Interviewer: What chemical problem does this site pose?

Designer: The target, a nuclear transport factor 2 family protein from Pseudomonadota, presents aromatic and aliphatic side chains alongside exposed backbone and charged groups. A binder has to cover the greasy surface while leaving the polar groups with partners or water.

Interviewer: The target sequence is: MNLRNWISGLLVSISLGAAAQEPTMDLEKQVADHERAFARTMADRDAAAFAEFVSTEGVFLSGPGRLVGREAVVAAWGPYFEGETPPFSWEPETVVVLESGSLALSTGPVLDPEGNKVAIFTTTWRQEEPGVWRVVFDRGNKACGE

The starting binder, a 63-residue miniprotein, is: NNYEIVPDTPEQREEKIQFAADRMKKKGLTPAQAVSELYDEQPEYFPSILATLYLAQKAKELL

What kind of evidence do we have?

Designer: Every structure and every effect on binding is computed, not measured. Each round makes substitutions in the parent sequence, meaning the best binder so far, and is compared with it.

Interviewer: After A32->Y + Q57->V, how well does the binder bind?

Designer: Less well, by prediction. In the binder's second helix, A32 rests against target N116, whereas tyrosine only grazes target D112 and P113. In the third helix, valine keeps glutamine's contacts with target P87 and P113. A salt bridge to target K142 and a backbone hydrogen bond to target G63 also disappear. Neither substitution can be blamed alone, and both are dropped.

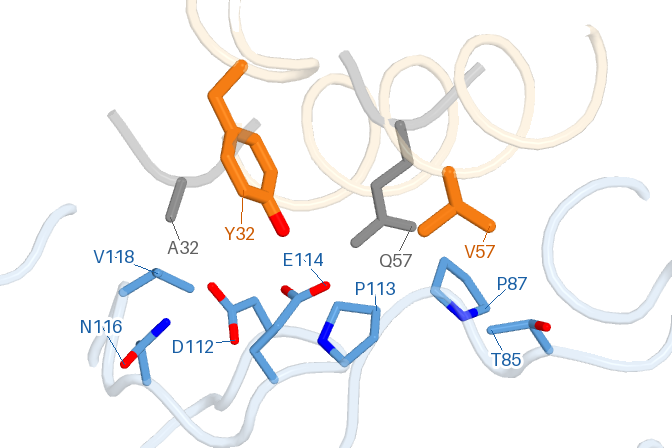
A32->Y + Q57->V near target P87, P113 and N116, with old side chains gray, new ones orange and target residues blue. Only one of the repeated predictions is pictured each time, with dashes for its possible hydrogen bonds; some don't hold up in repeat predictions, and the text doesn't count them.

Interviewer: True or false: the S36->R variant and the parent sequence bind about equally.

Designer: True, as modelled. This second-helix serine only brushes target K142, and arginine only brushes target A143. The longer, charged side chain finds no real partner, so serine stays.

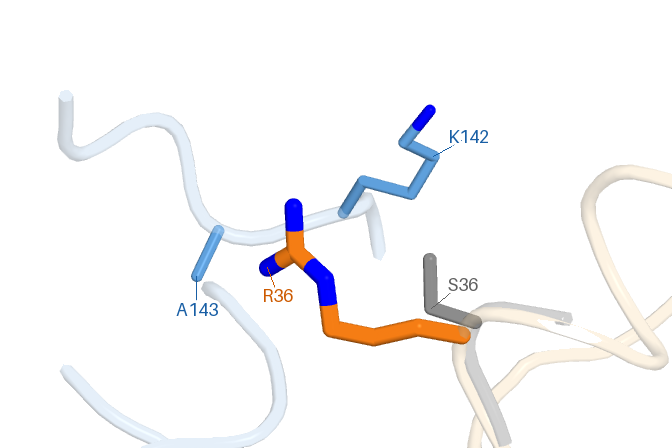
S36->R beside target K142 and A143.

Interviewer: Does Y54->V make a better or a worse binder?

Designer: A better one, the prediction says, and it becomes the parent sequence. On the third helix, valine keeps tyrosine's contacts with target Y80 and P87 but gives up target P79. Elsewhere, binder D40 settles against target K142, and binder I5 leaves target S62. These contacts don't readily explain the gain.

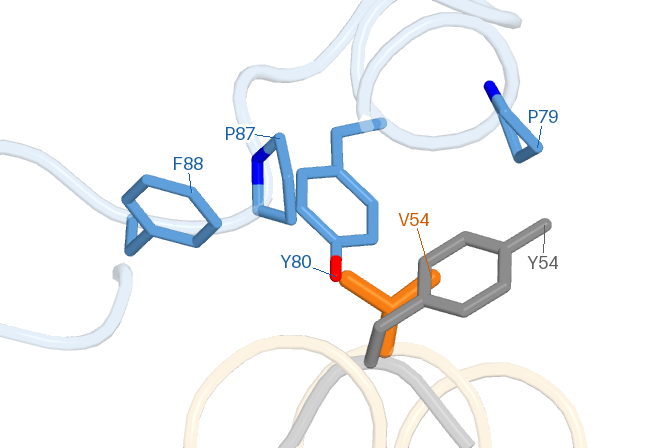
Y54->V near target P79, Y80, P87 and F88.

Interviewer: Your verdict on L50->F: a help, a hindrance or neither?

Designer: A predicted help, and it is carried forward. Leucine, early in the third helix, touches target W77 and F88. Phenylalanine keeps both and also reaches target V110 and G140. The likely reason is that a broad, flat ring fills this aromatic-lined hollow more completely, enough to outweigh a lost hydrogen bond between the backbone of binder A51 and target Y80.

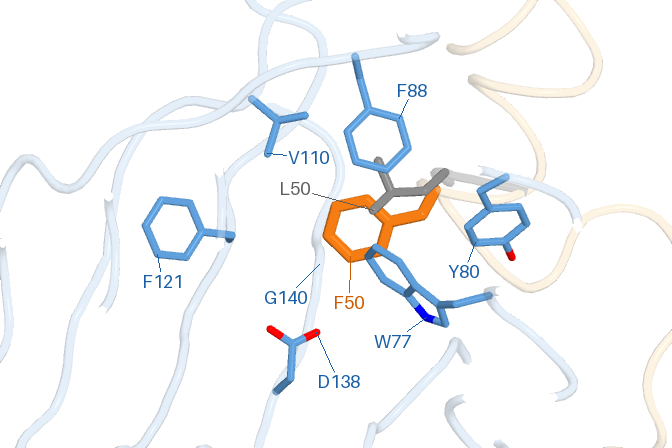
L50->F among target W77, F88, V110 and G140.

Interviewer: How does the binder fare after S48->N + V54->Y?

Designer: It is expected to bind better, so both enter the parent sequence. In the loop before the third helix, serine hardly reaches target S62, while asparagine lies against it and forms a hydrogen bond. Tyrosine regains target P79, binder F50 adds target F121, and the hydrogen bond to target Y80 returns. Valine beat tyrosine earlier, which makes asparagine tempting to credit, but the surroundings now include binder F50 and neither change is isolated.

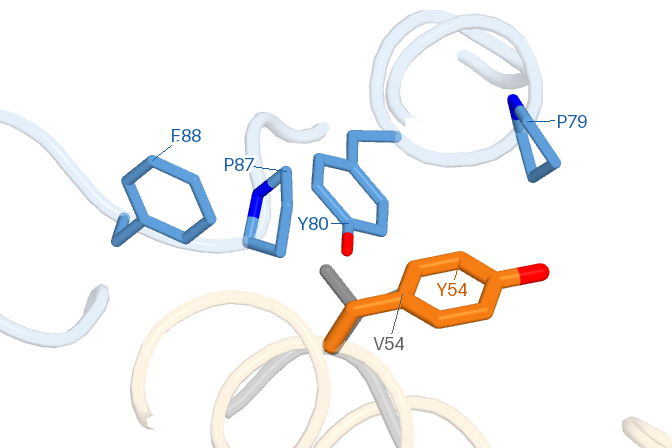
V54->Y near target P79, Y80, P87 and F88.

Interviewer: True or false: F50->M + Q57->L leaves binding about the same.

Designer: False; predicted binding is far worse, and the pair is discarded. Methionine retains target F88, V110 and G140 but loses the target rings W77 and F121. Leucine meets target P87 and P113, as glutamine does. Lost aromatic packing is a plausible cause, though the leucine may contribute.

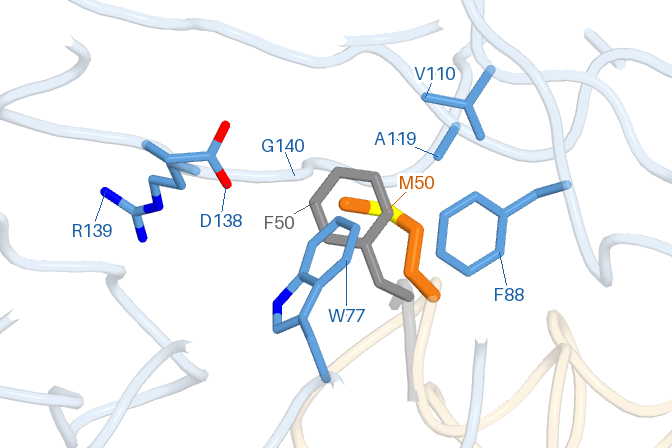
F50->M among target W77, F88, V110 and G140.

Interviewer: Is the binder better or worse with F50->L?

Designer: Worse, as computed, so phenylalanine stays. Leucine still touches target W77, F88 and V110 but falls short of F121 and G140. The backbone of binder A51 also loses its bond to target Y80. Phenylalanine now beats leucine in two backgrounds, which supports the idea that this hollow prefers a ring.

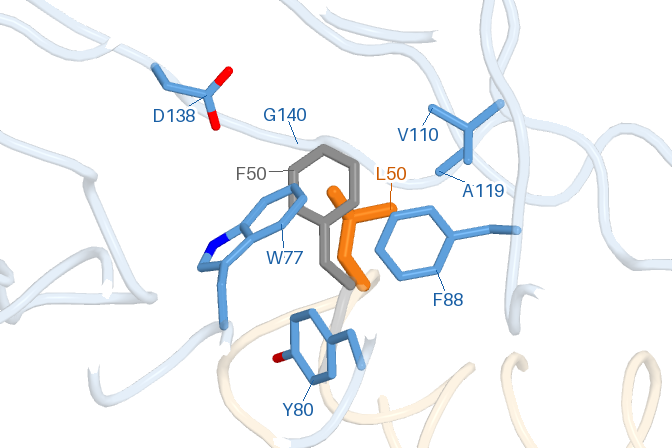
F50->L among target W77, F88, V110 and G140.

Interviewer: Does A32->T help, hinder or do neither?

Designer: Neither, in the prediction, and alanine remains. Threonine replaces simple contact with target N116 by hydrogen bonds to target D112 and N116. Such bonds may only repay the cost of taking polar groups away from water.

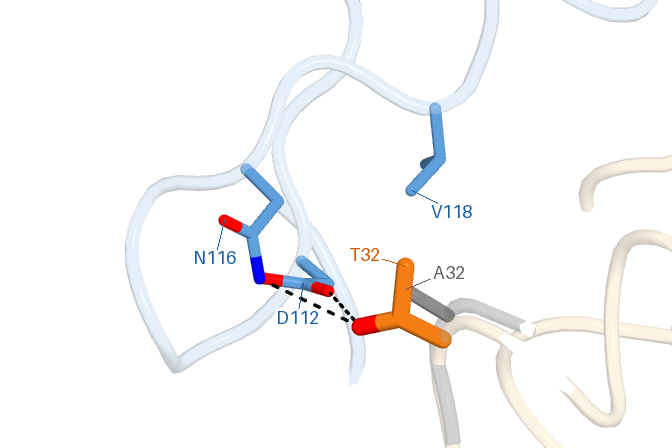
A32->T beside target D112, N116 and V118.

Interviewer: How well does it bind after E4->W + I49->Q?

Designer: Far less well, by prediction, so neither is kept. In the binder's opening loop, tryptophan keeps target V68 and adds R66. At the start of the third helix, glutamine keeps target A119 and K142 but trades G140 for N141. Target K142 also loses its hydrogen bond with binder S36 and its packing with binder D40. A polar amide may suit this strand surface poorly, but its effect can't be separated from tryptophan's.

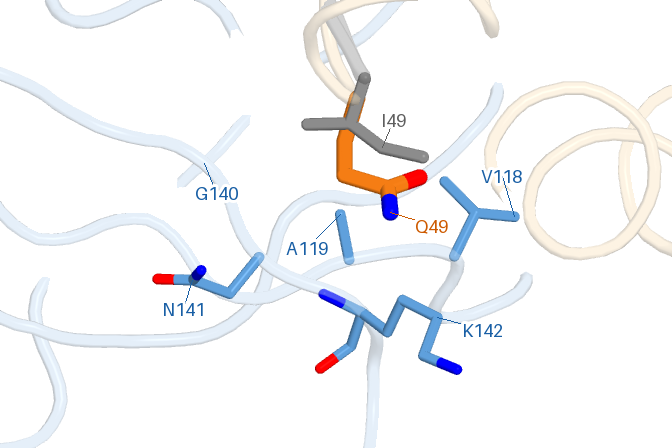
I49->Q near target A119, G140, N141 and K142.

Interviewer: True or false: D40->W + Y54->M binds about as well as the parent sequence.

Designer: False; it is modelled as worse and is set aside. Tryptophan in the second helix still touches target K142 but cannot replace aspartate's salt bridge. Methionine holds target Y80 and P87 while losing P79, and binder F50 loses target F121. Either the missing charge or the altered packing could be responsible.

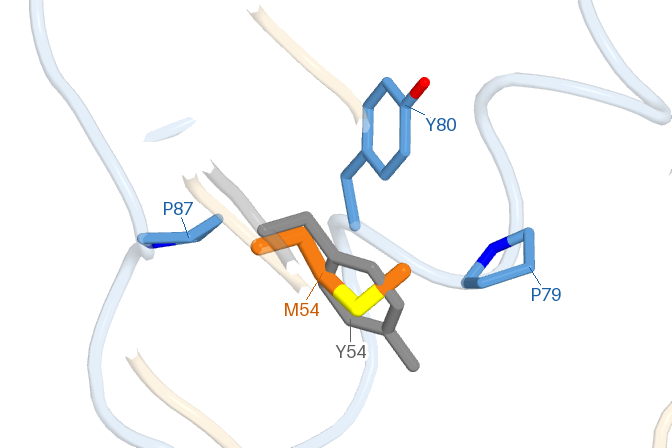
Y54->M beside target P79, Y80 and P87.

Interviewer: Does L53->A give a better or a worse binder?

Designer: Neither; predicted binding is comparable, and leucine stays. This third-helix leucine lies against target F88 and V118, which alanine scarcely reaches. I infer that this hydrophobic contact contributes little, even though it is right at the interface.

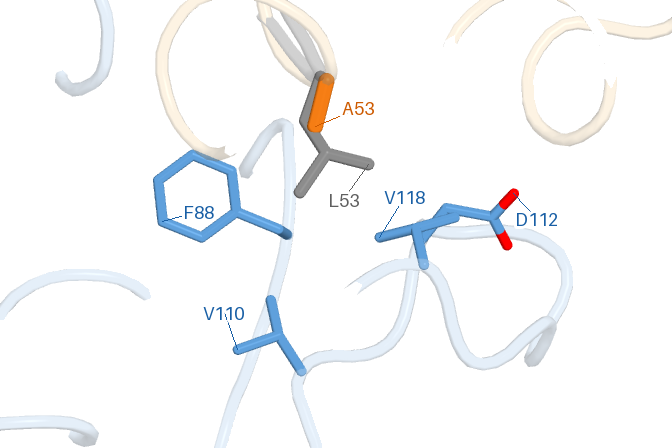
L53->A near target F88, V110, D112 and V118.

Interviewer: What is the verdict on Q57->W: help, hindrance or neither?

Designer: Neither, as computed, so glutamine remains. Tryptophan keeps target P113, leaves P87 and picks up D112 and E114. Laying a large ring against this acidic target loop seems to offer no net advantage.

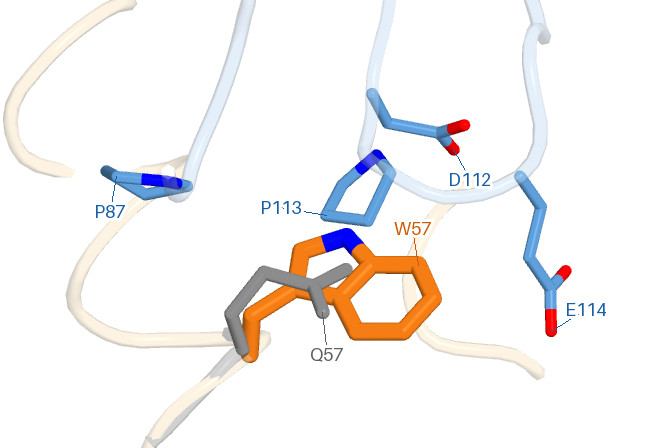
Q57->W near target P87, D112, P113 and E114.

Interviewer: How well does the binder do after P47->H?

Designer: Predicted binding is weaker, and proline is retained. With proline, this binder loop forms a backbone hydrogen bond to the backbone of target G63. With histidine, the bond is to target S62 instead, and binder F50 loses target F121. Proline's restricted backbone may hold the loop in a shape that seats the following helix.

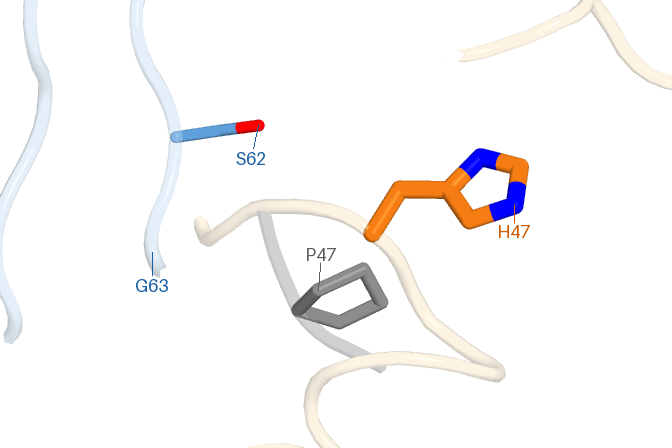
P47->H beside target S62 and G63.

Interviewer: True or false: E4->R and the parent sequence bind about equally.

Designer: True, by prediction, and glutamate stays. Both side chains rest on target V68. Reversing the charge makes little difference, which suggests that this contact doesn't depend on electrostatics.

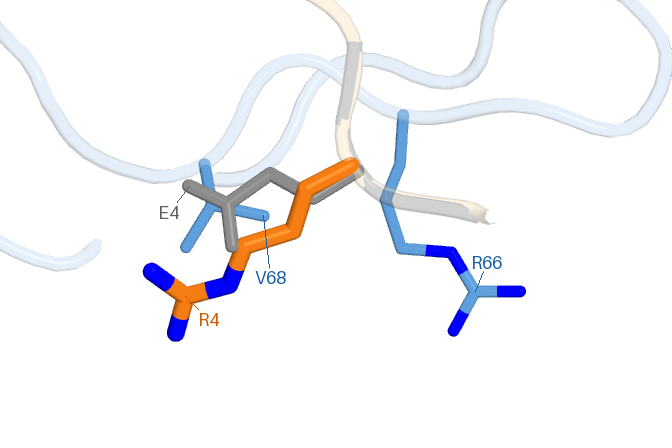
E4->R beside target R66 and V68.

Interviewer: Is F50->Y a better or a worse binder?

Designer: Neither; it is modelled as comparable, so phenylalanine is kept. Tyrosine preserves target W77, F88 and G140, exchanges V110 and F121 for Y80, D138 and R139, and hydrogen bonds to target D138. The hollow seems to accept either ring, with the hydroxyl's new bond perhaps just offsetting the cost of burying it.

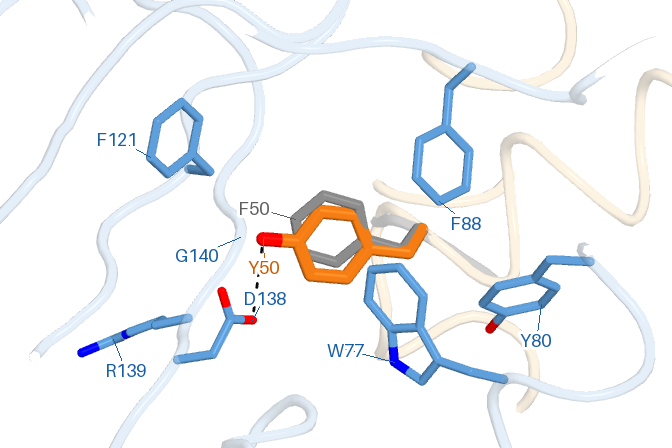
F50->Y among target W77, Y80, F88, F121 and D138.

Interviewer: Is I5->Y + Y54->L a help, a hindrance or neither?

Designer: A predicted hindrance, and both are dropped. In the opening loop, tyrosine keeps isoleucine's backbone bond to target R66 and adds target S62 and G65. However, binder E4 loses target V68, and binder P7 loses target L67 and A75. Leucine at 54 still touches target P79, Y80 and P87. The bulkier residue at 5 may displace its neighbours, although losing the ring at 54 could also matter.

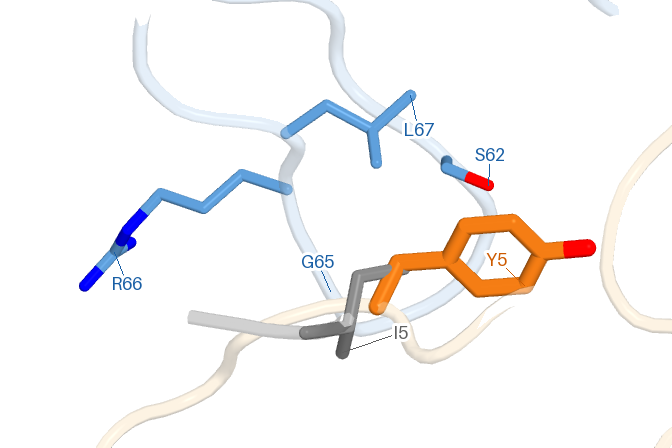
I5->Y near target S62, G65, R66 and L67.

Interviewer: After I49->P + Q57->R, how well does it bind?

Designer: Less well, as computed, so the parent sequence stands. Proline keeps target A119 and G140 but swaps K142 for N141, and binder S36 and D40 lose their hold on target K142 too. Arginine keeps target P87, leaves P113 for T85 and bonds to the backbone of target P86. The losses around the lysine are a plausible cause, but neither substitution is tested alone.

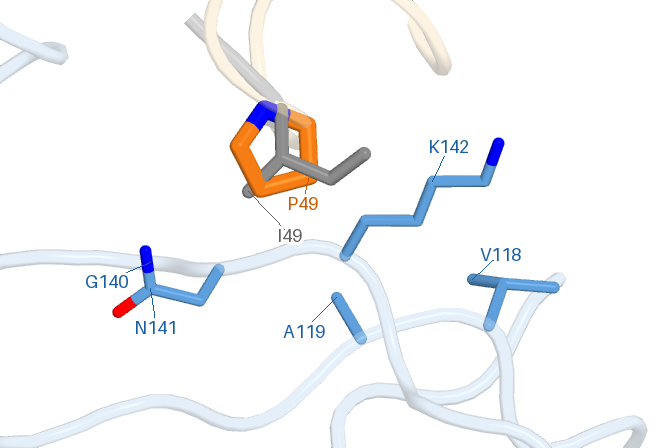
I49->P near target A119, G140, N141 and K142.

Interviewer: True or false: Y54->F leaves binding about the same.

Designer: True, in the prediction, and tyrosine stays. Phenylalanine covers the same target residues, P79, Y80 and P87, so the hydroxyl appears dispensable.

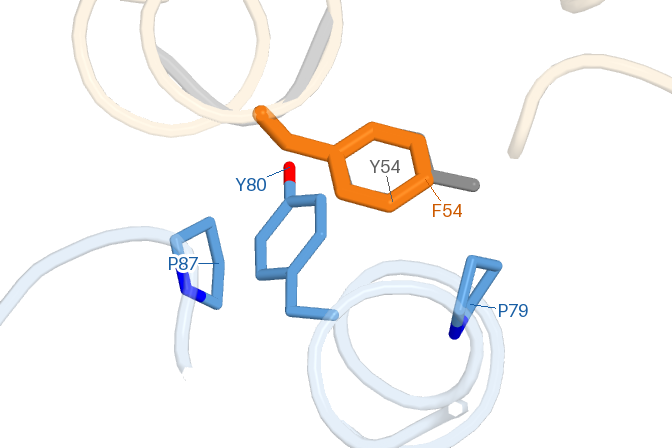
Y54->F beside target P79, Y80 and P87.

Interviewer: Which design comes out best overall?

Designer: The one carrying S48->N + L50->F, with position 54 back at its original tyrosine. It is predicted to bind far better than the start, and its interface is modelled with confidence. Its sequence is: NNYEIVPDTPEQREEKIQFAADRMKKKGLTPAQAVSELYDEQPEYFPNIFATLYLAQKAKELL

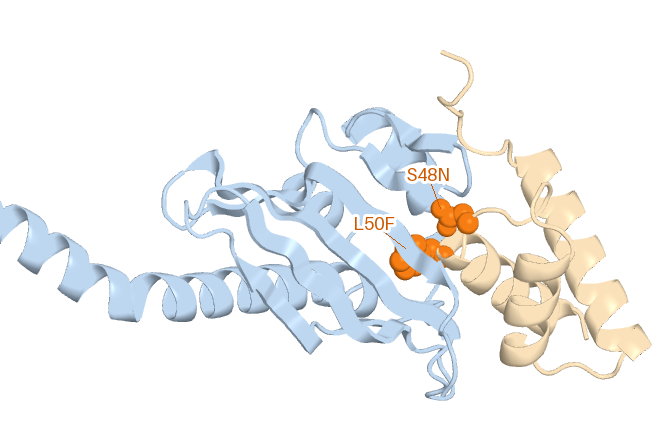
The final complex, with the target pale blue, the binder pale orange and the side chains from S48->N + L50->F as orange spheres.

Interviewer: What does this target want from a binder?

Designer: Most clearly, the predictions favor an aromatic ring at binder position 50, phenylalanine or tyrosine, against target W77 and F88. Just before it, they favor proline at 47, by target G63, and possibly asparagine at 48, bonded to target S62, though that gain comes from a paired change.

With similar caution, they favor binder I49 and D40 around target K142, and binder I5 pairing its backbone with target R66. Binder position 54 takes either tyrosine or phenylalanine against target P79, Y80 and P87, although valine does better than tyrosine in an earlier background.

The predictions argue against leucine at binder position 50 or histidine at 47 and, less directly, against methionine at 50, glutamine or proline at 49 and removing the charge at 40. Binder positions 4, 32, 36, 53 and 57 each tolerate the single substitution tried, but none brings a predicted gain.